Mutating a minibinder against a DUF6173 family protein

The target is a DUF6173 family protein from Methylorubrum.

Target sequence: MQFISSNYNKSEVKEQTDISRESHEQKKSSDENAASKHTFIALINAVRIFELSLDHMHEIGAYFVSDAGGRTFHVRRISQSGSLIIFEGMFDGHPIHLVKHHTQVNIALIALPKINTEPARIGFVAGD

Starting binder sequence: NLIKKVIKLFNETNEKLNKARKKAQEKVAKASDGDIQKISDEHDKERKKIYKEYKKKMKEILS

Structure prediction before any mutation:
């Protein structure tokens, strides 16, 4: 009459262990996304300060370092996608996307002569 | 959500800065040479005020 089995208890322990692993993995992903968003907000504020220093003849650019030496591009848009920060712009008349992990955002901002009649100012994009 | 509020504030501040720049450009276009420094100083003060408002609102959003 009291044979509610130890098998049921083992199944409950396994389910609790599985739930704990899933909760830990969800927390890691949530913590990573939160860290990426923190970096993104810090970058927004850094860009605000930098663009305040620009006159109407200049617009923001960025160095992207290569083994062949530093090269610059005109930055147009910056977005966050999960753990990534994406710098979109124009390099030598061509579109360029610089994709960086949020812990690897080591990029120099630079004042470049404007390309068009009005200087570009950066747009920021959140995921919808 | 937090990011959307931050981006909205960034864009609104851009609009204020653009309006201030265009207003200063219009004043310079009508000014004598002796008034250009005064217009520039006034523009700098307005930009600093706009930035101070941005910082205050950003602090409220992030709090």
């Amino acid at each position: 009459m009291q044979f509610i089995s130890s098998n049921y208890n083992k199944s409950e322990v396994k389910e609790q262990t599985d739930i704990s692993r899933e909760s830990h993995e969800q927390k890691k992903s949530s913590d990573e996304n939160a860290a990426s968003k923190h970096t993104f907000i810090a970058l927004i504020n850094a860009v605000r300060i930098f663009e305040l220093s620009l006159d109407h003849m200049h617009e923001i650019g960025a160095y992207f370092v290569s083994d062949a030496g530093g090269r610059t591009f005109h930055v147009r848009r910056i977005s966050q996608s999960g753990s990534l920060i994406i710098f979109e712009g124009m390099f030598d008349g061509h579109p360029i996307h610089l994709v960086k992990h949020h812990t690897q955002v080591n990029i120099a901002l630079i004042a470049l002569p404007k390309i068009n009649t009005e200087p570009a100012r950066i747009g920021f994009v959140a995921g919808d | 959500n937090l990011i959307k509020k931050v981006i909205k504030l960034f864009n609104e501040t851009n609009e204020k800065l653009n309006k201030a720049r265009k207003k200063a450009q219009e004043k310079v276009a009508k000014a004598s040479d002796g008034d250009i420094q005064k217009i520039s100083d006034e523009h700098d003060k307005e930009r600093k005020k706009i930035y101070k408002e941005y910082k205050k609102k950003m602090k409220e959003i992030l709090s």

All structures and binding effects here are computed estimates, untested by experiment.

1. Val6Ile/Phe10Arg/Asn14Ser alters the first helix of the starting binder, our initial reference. Val6 touches target Ile41 and Ile44, Phe10 lies against Ile44, Val47, Arg48 and Phe124, and Asn14 hydrogen-bonds to Arg48. For binding, the combination is predicted to be strongly detrimental. No reliable pose emerges; a charge in the largely hydrophobic site at position 10 is one suspect.

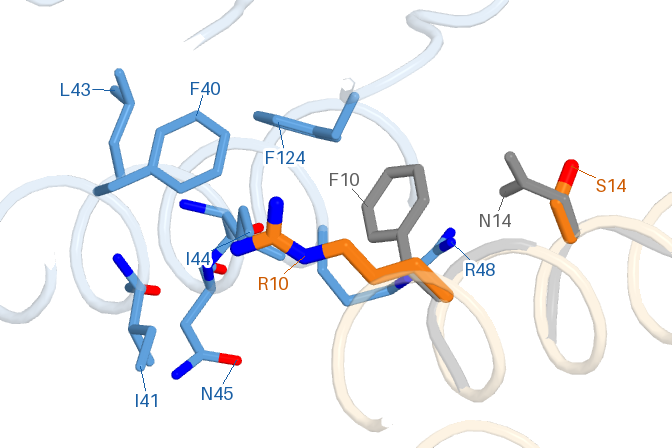
Phe10Arg and Asn14Ser overlaid on the reference pose near target Ile44, Arg48 and Phe124, with old side chains gray, new ones orange and target residues blue. Only one of the repeated predictions is pictured each time, with dashes for its possible hydrogen bonds; only those that persist from model to model count as bonds in the text.

2. In Ile3Ala/Asn14Glu/Tyr51Phe, Asn14 changes along with Ile3, which contacts target Lys37, Phe40, Ile41 and Ala126, and second-helix Tyr51, which contacts target Arg48, Ile49 and Leu52. Computationally, this variant binds far less favorably than the reference. Phe51 keeps its partners, but Ala3 only grazes the target. Glu14 forms salt bridges with Arg48 and Arg121 while approaching the target's Glu51, so lost packing and charge repulsion may both contribute.

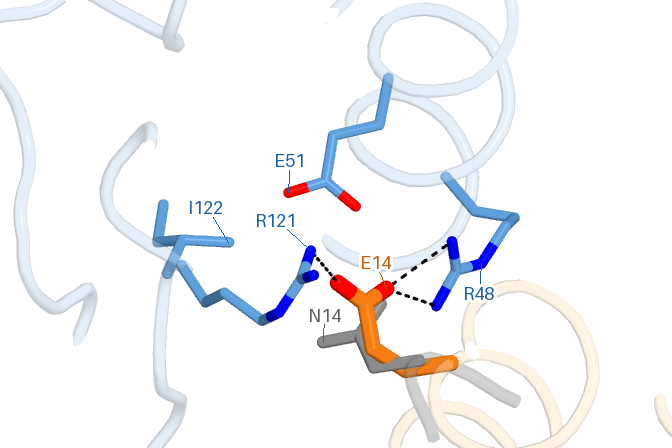
Asn14Glu beside target Arg48, Glu51 and Arg121.

3. Ile3Tyr alone changes the residue nestled against target Phe40, Ile41 and Ala126. Predicted binding strength is far lower than for the reference. The binder finds no convincing placement, perhaps because the ring is too bulky for this site.

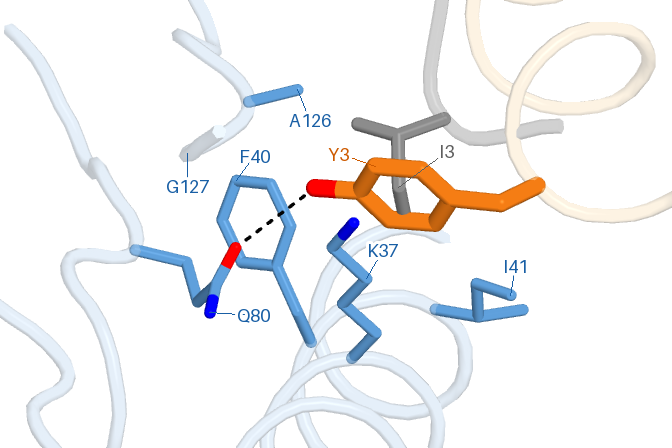
Ile3Tyr near target Lys37, Phe40, Ile41 and Ala126.

4. Consider Phe10Leu, which replaces the ring lying among target Ile44, Val47, Arg48 and Phe124. It is predicted to hurt binding badly, and the pose becomes uncertain. Hydrophobicity alone seems insufficient here: leucine lacks the ring's reach and flat face.

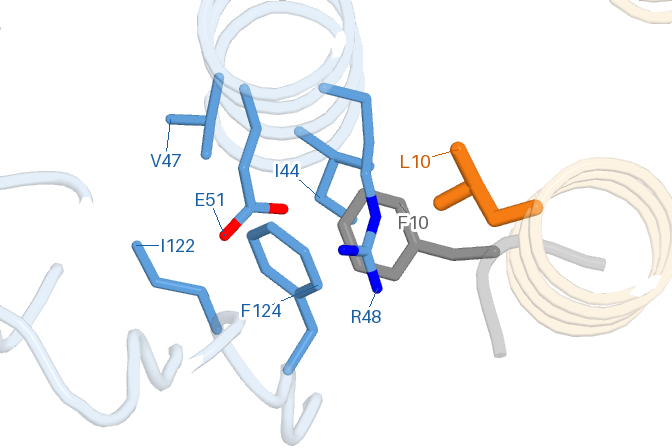
Phe10Leu among target Ile44, Val47, Arg48 and Phe124.

5. Leu17Gly/Gln25Asp/Tyr54Phe spans both helices. Leu17 touches target Leu52, Gln25 brushes His56, and Tyr54 rests against Arg48 while hydrogen-bonding to Asn45. The modeled effect is strongly detrimental, with no dependable pose. Glycine removes packing and tends to destabilize helices, and phenylalanine lacks the hydrogen-bonding hydroxyl; either could matter.

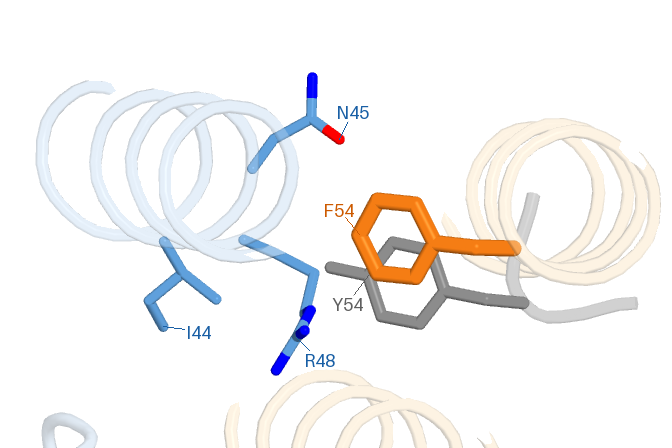
Tyr54Phe near target Ile44, Asn45 and Arg48.

6. Ile3Val/Phe10His/Leu17Ile changes the residues meeting target Phe40, Phe124 and Leu52, respectively. Computationally, the variant binds less favorably than the reference. Val3 and Ile17 keep their partners. His10 loses Val47 but adds hydrogen bonds to Arg48 and the Ile122 backbone. These may not repay burying a smaller, more polar ring, though the other mutations could share the cost.

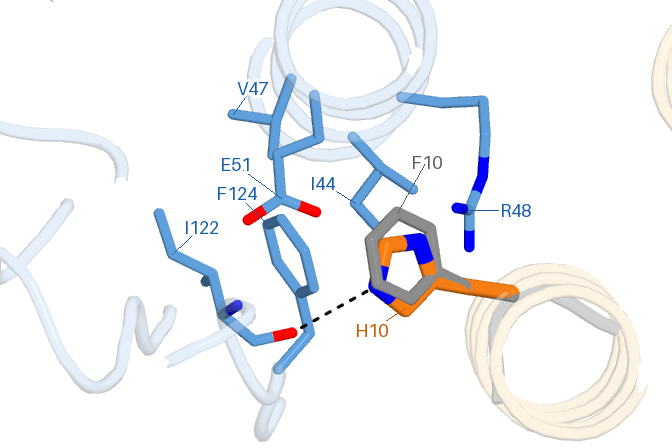
Phe10His near target Val47, Arg48, Ile122 and Phe124.

7. Lys4Val replaces a first-helix residue that only skims target Asp128. Predicted binding is about level with the reference, which stays unchanged. Val4 makes no lasting contact, suggesting that this position contributes little.

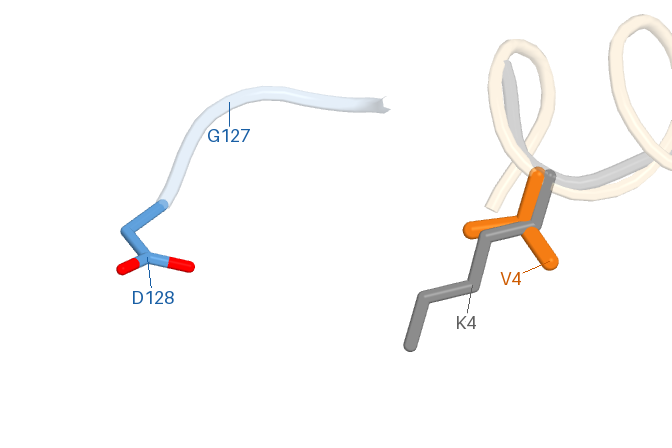
Lys4Val near target Gly127 and Asp128.

8. Next is Asn18Asp, at a first-helix position without a persistent target contact. It is predicted to help binding, and this variant becomes the reference. Asp18 makes no persistent contact either, but binder Arg21 gains a hydrogen bond to target His56. The carboxylate, one helical turn away, may help orient that arginine.

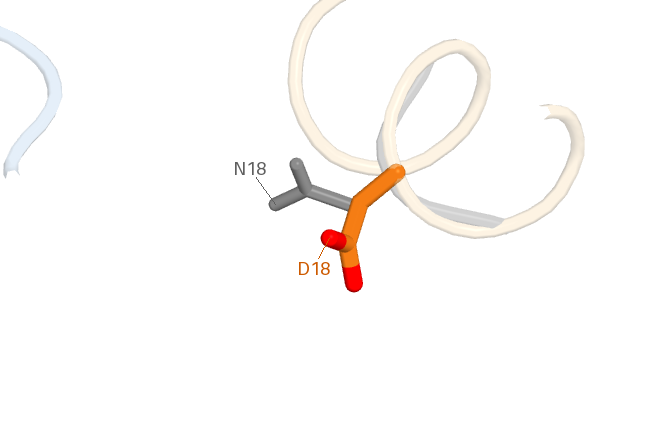
Asn18Asp, with no target residue close enough to draw.

9. In Leu2Phe/Ile7Val/Tyr54Glu, Leu2 originally touches target Ile41, Ile7 lies along Phe124, Val125 and Ala126, and Tyr54 engages Asn45 and Arg48. The set is predicted to be highly detrimental. Without a trustworthy pose, we cannot separate altered hydrophobic fit from loss of the tyrosine.

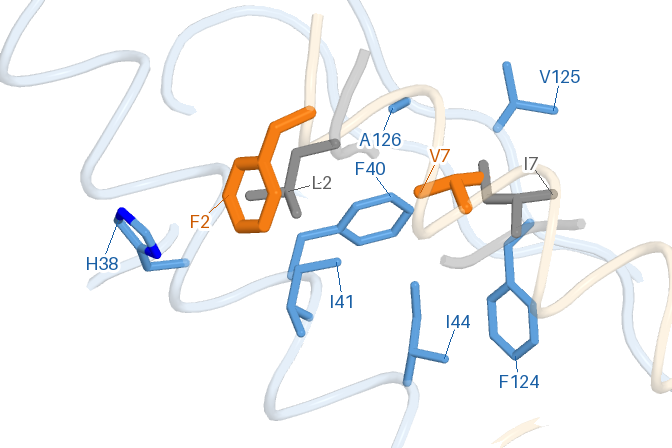
Ile7Val and Leu2Phe near target Ile41, Phe124 and Ala126.

10. Thr13Val/Tyr51Phe/Tyr54Phe removes the hydroxyls from binder residues that all touch target Arg48. In the model, this variant binds much less favorably than the reference and has no well-defined pose. Losing Tyr54's hydrogen bond to target Asn45 is a plausible cause, though it is not isolated.

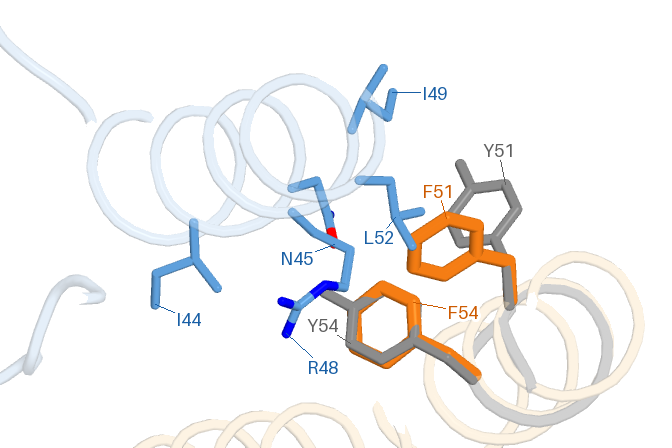
Tyr51Phe and Tyr54Phe overlaid on the reference pose near target Asn45, Arg48, Ile49 and Leu52.

11. Phe10Arg, now alone, replaces the ring contacting target Ile44, Val47, Arg48 and Phe124. Predicted binding strength falls far below the reference. The binder adopts a different pose in which Arg10 has no stable partner. A positive charge probably suits neither the hydrophobic site nor the neighboring Arg48.

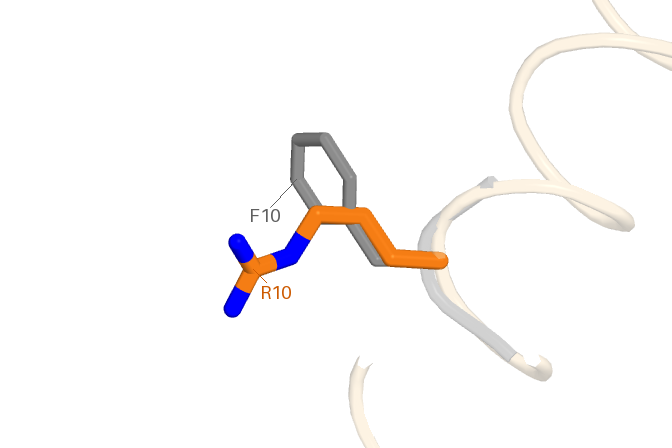
Phe10Arg with the old binder overlaid on the new pose and no target residue close enough to draw.

12. Take Leu2Ile/Ile7Met/Thr13Tyr, whose original residues touch target Ile41, the Phe124 to Ala126 strand and Arg48, respectively. It is predicted to hurt binding severely, leaving the placement unresolved. Tyrosine may crowd Arg48, but the reshaped hydrophobic side chains could also be responsible.

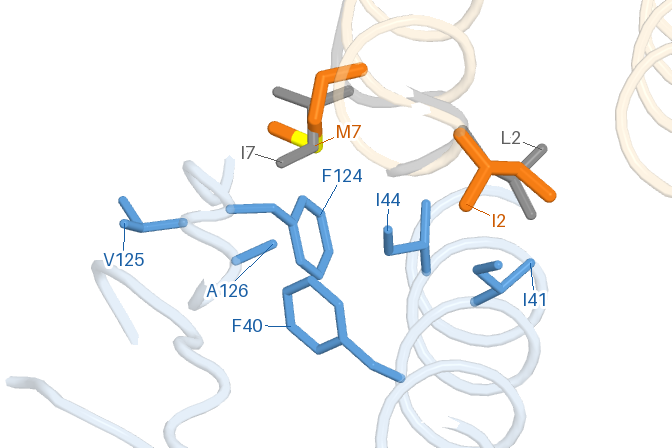
Ile7Met and Leu2Ile near target Ile41, Phe124 and Ala126.

13. Arg47Tyr replaces a second-helix residue that hydrogen-bonds to the backbone of target Leu52. For binding, the mutation is predicted to be strongly detrimental. Tyr47 touches Leu52 without that bond, and binder Arg21 loses its hydrogen bond to target His56. Arginine's long, flexible hydrogen-bond donor probably secures this end of the interface.

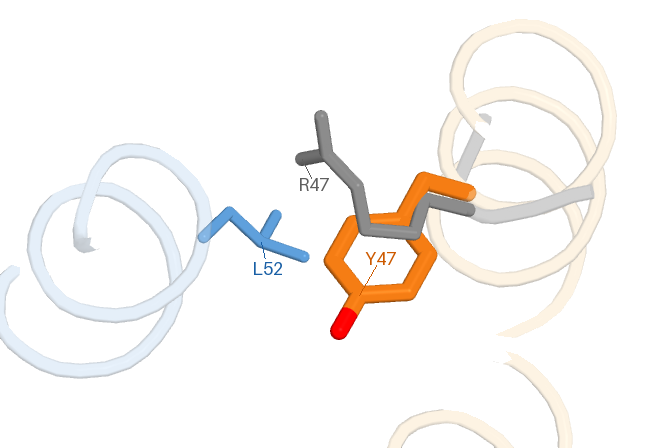
Arg47Tyr beside target Leu52.

14. Gln25Glu adds a charge to the first-helix residue that brushes target His56. Computationally, this variant binds more favorably than the reference and replaces it. Glu25 still only brushes His56, so the contacts do not explain the gain.

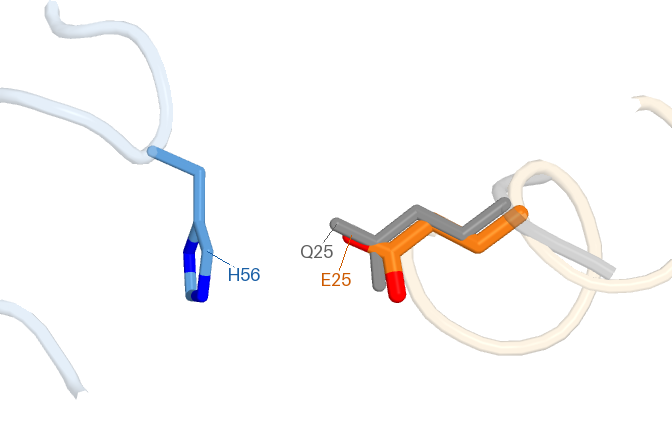
Gln25Glu near target His56.

15. Thr13Gln lengthens a side chain resting against target Arg48. Predicted binding strength is much lower than for the reference. Gln13 adds a hydrogen bond to Arg48, but binder Tyr51 loses contact with target Ile49. The longer chain may disturb the fit around it, so an extra hydrogen bond need not mean a net gain.

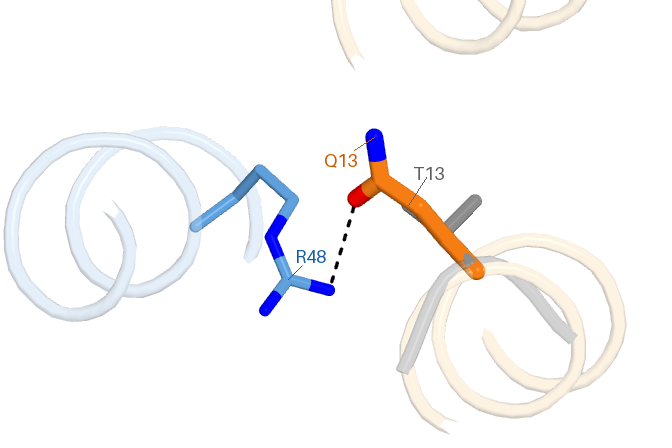
Thr13Gln beside target Arg48.

16. Now consider Ile3Thr/Phe10Tyr/Tyr51Glu. Ile3 contacts target Lys37, Phe40, Ile41 and Ala126; Phe10 contacts Ile44, Val47, Arg48 and Phe124; and Tyr51 contacts Arg48, Ile49 and Leu52. The combination is predicted to help binding and becomes the reference. Thr3 loses Lys37, and binder Glu51 retains only Leu52. Tyr10 gives up Val47 but hydrogen-bonds to the target's Glu51 and Ile122 backbone. Binder Asn14 and Leu17 now touch target Arg121, and Asp18 forms a salt bridge with it. This polar network may outweigh the lost packing, which also affects binder Ile7 and Leu62, though no single mutation can take the credit.

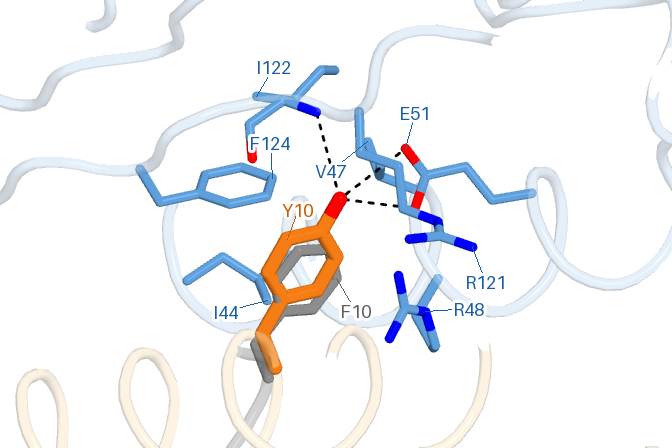
Phe10Tyr near target Arg48, Glu51, Arg121, Ile122 and Phe124.

17. Thr3Ile/Tyr10Phe/Asn14Ser changes Thr3, beside target Phe40 and Ile41; Tyr10, bonded to target Glu51 and Ile122; and Asn14, which meets Arg48 and Arg121. Its predicted effect is strongly detrimental. Ile3 and Phe10 recover their original contacts, and Ser14 still hydrogen-bonds to Arg48. However, the tyrosine hydroxyl's bonds vanish, and binder positions 14, 17 and 18 all lose Arg121, which supports the inference that this network matters.

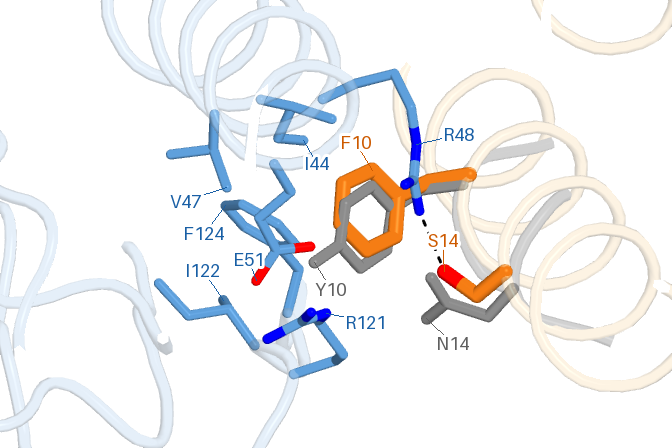
Tyr10Phe and Asn14Ser near target Arg48, Glu51, Arg121 and Ile122.

18. Asn14Asp charges the residue that hydrogen-bonds to target Arg48 and touches Arg121. Computationally, the variant binds less favorably than the reference. Asp14 forms salt bridges with both arginines, yet Tyr10 loses its packing against target Glu51 and its bond to the Ile122 backbone, and Leu17 loses Arg121. The new charge apparently disrupts more than it adds.

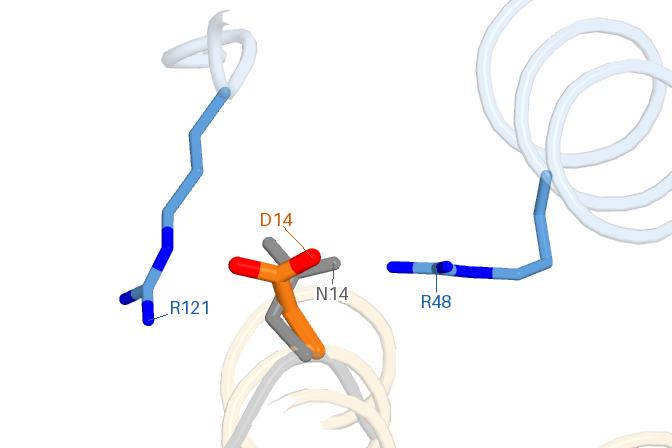
Asn14Asp beside target Arg48 and Arg121.

The best design is variant 16, carrying Ile3Thr/Phe10Tyr/Asn18Asp/Gln25Glu/Tyr51Glu. It is predicted to bind far better than the starting design, with a confidently modeled interface.

Final binder sequence: NLTKKVIKLYNETNEKLDKARKKAEEKVAKASDGDIQKISDEHDKERKKIEKEYKKKMKEILS

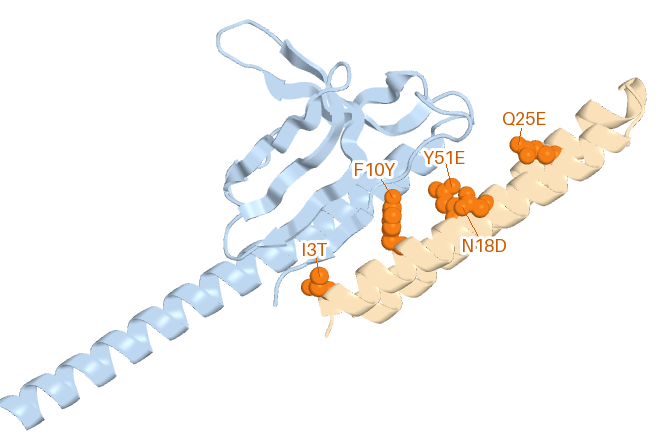
The final complex, with the target pale blue, the binder pale orange and side chains that differ from the start as orange spheres.

The predictions favor an aromatic ring at binder position 10, against target Ile44, Arg48 and Phe124. The best design uses tyrosine, which also reaches the target's Glu51 and Ile122 backbone. Binder Leu2, Val6 and Ile7 cover the hydrophobic surface around target Phe40, Ile41, Ile44 and Phe124, alongside a compact, branched residue at position 3.

Around target Arg48 and Arg121, the models favor small Thr13, neutral Asn14 and hydrophobic Leu17, with acids farther along the helix at 18 and 25. Binder Arg21 hydrogen-bonds to target His56, Arg47 to the Leu52 backbone and Tyr54 to Asn45, although Tyr54 is never mutated alone. Positions 4 and 51 appear more tolerant. The predictions argue against leucine or arginine at 10, a bulky ring at 3, a longer side chain at 13, an acid at 14 and trading Arg47 for tyrosine.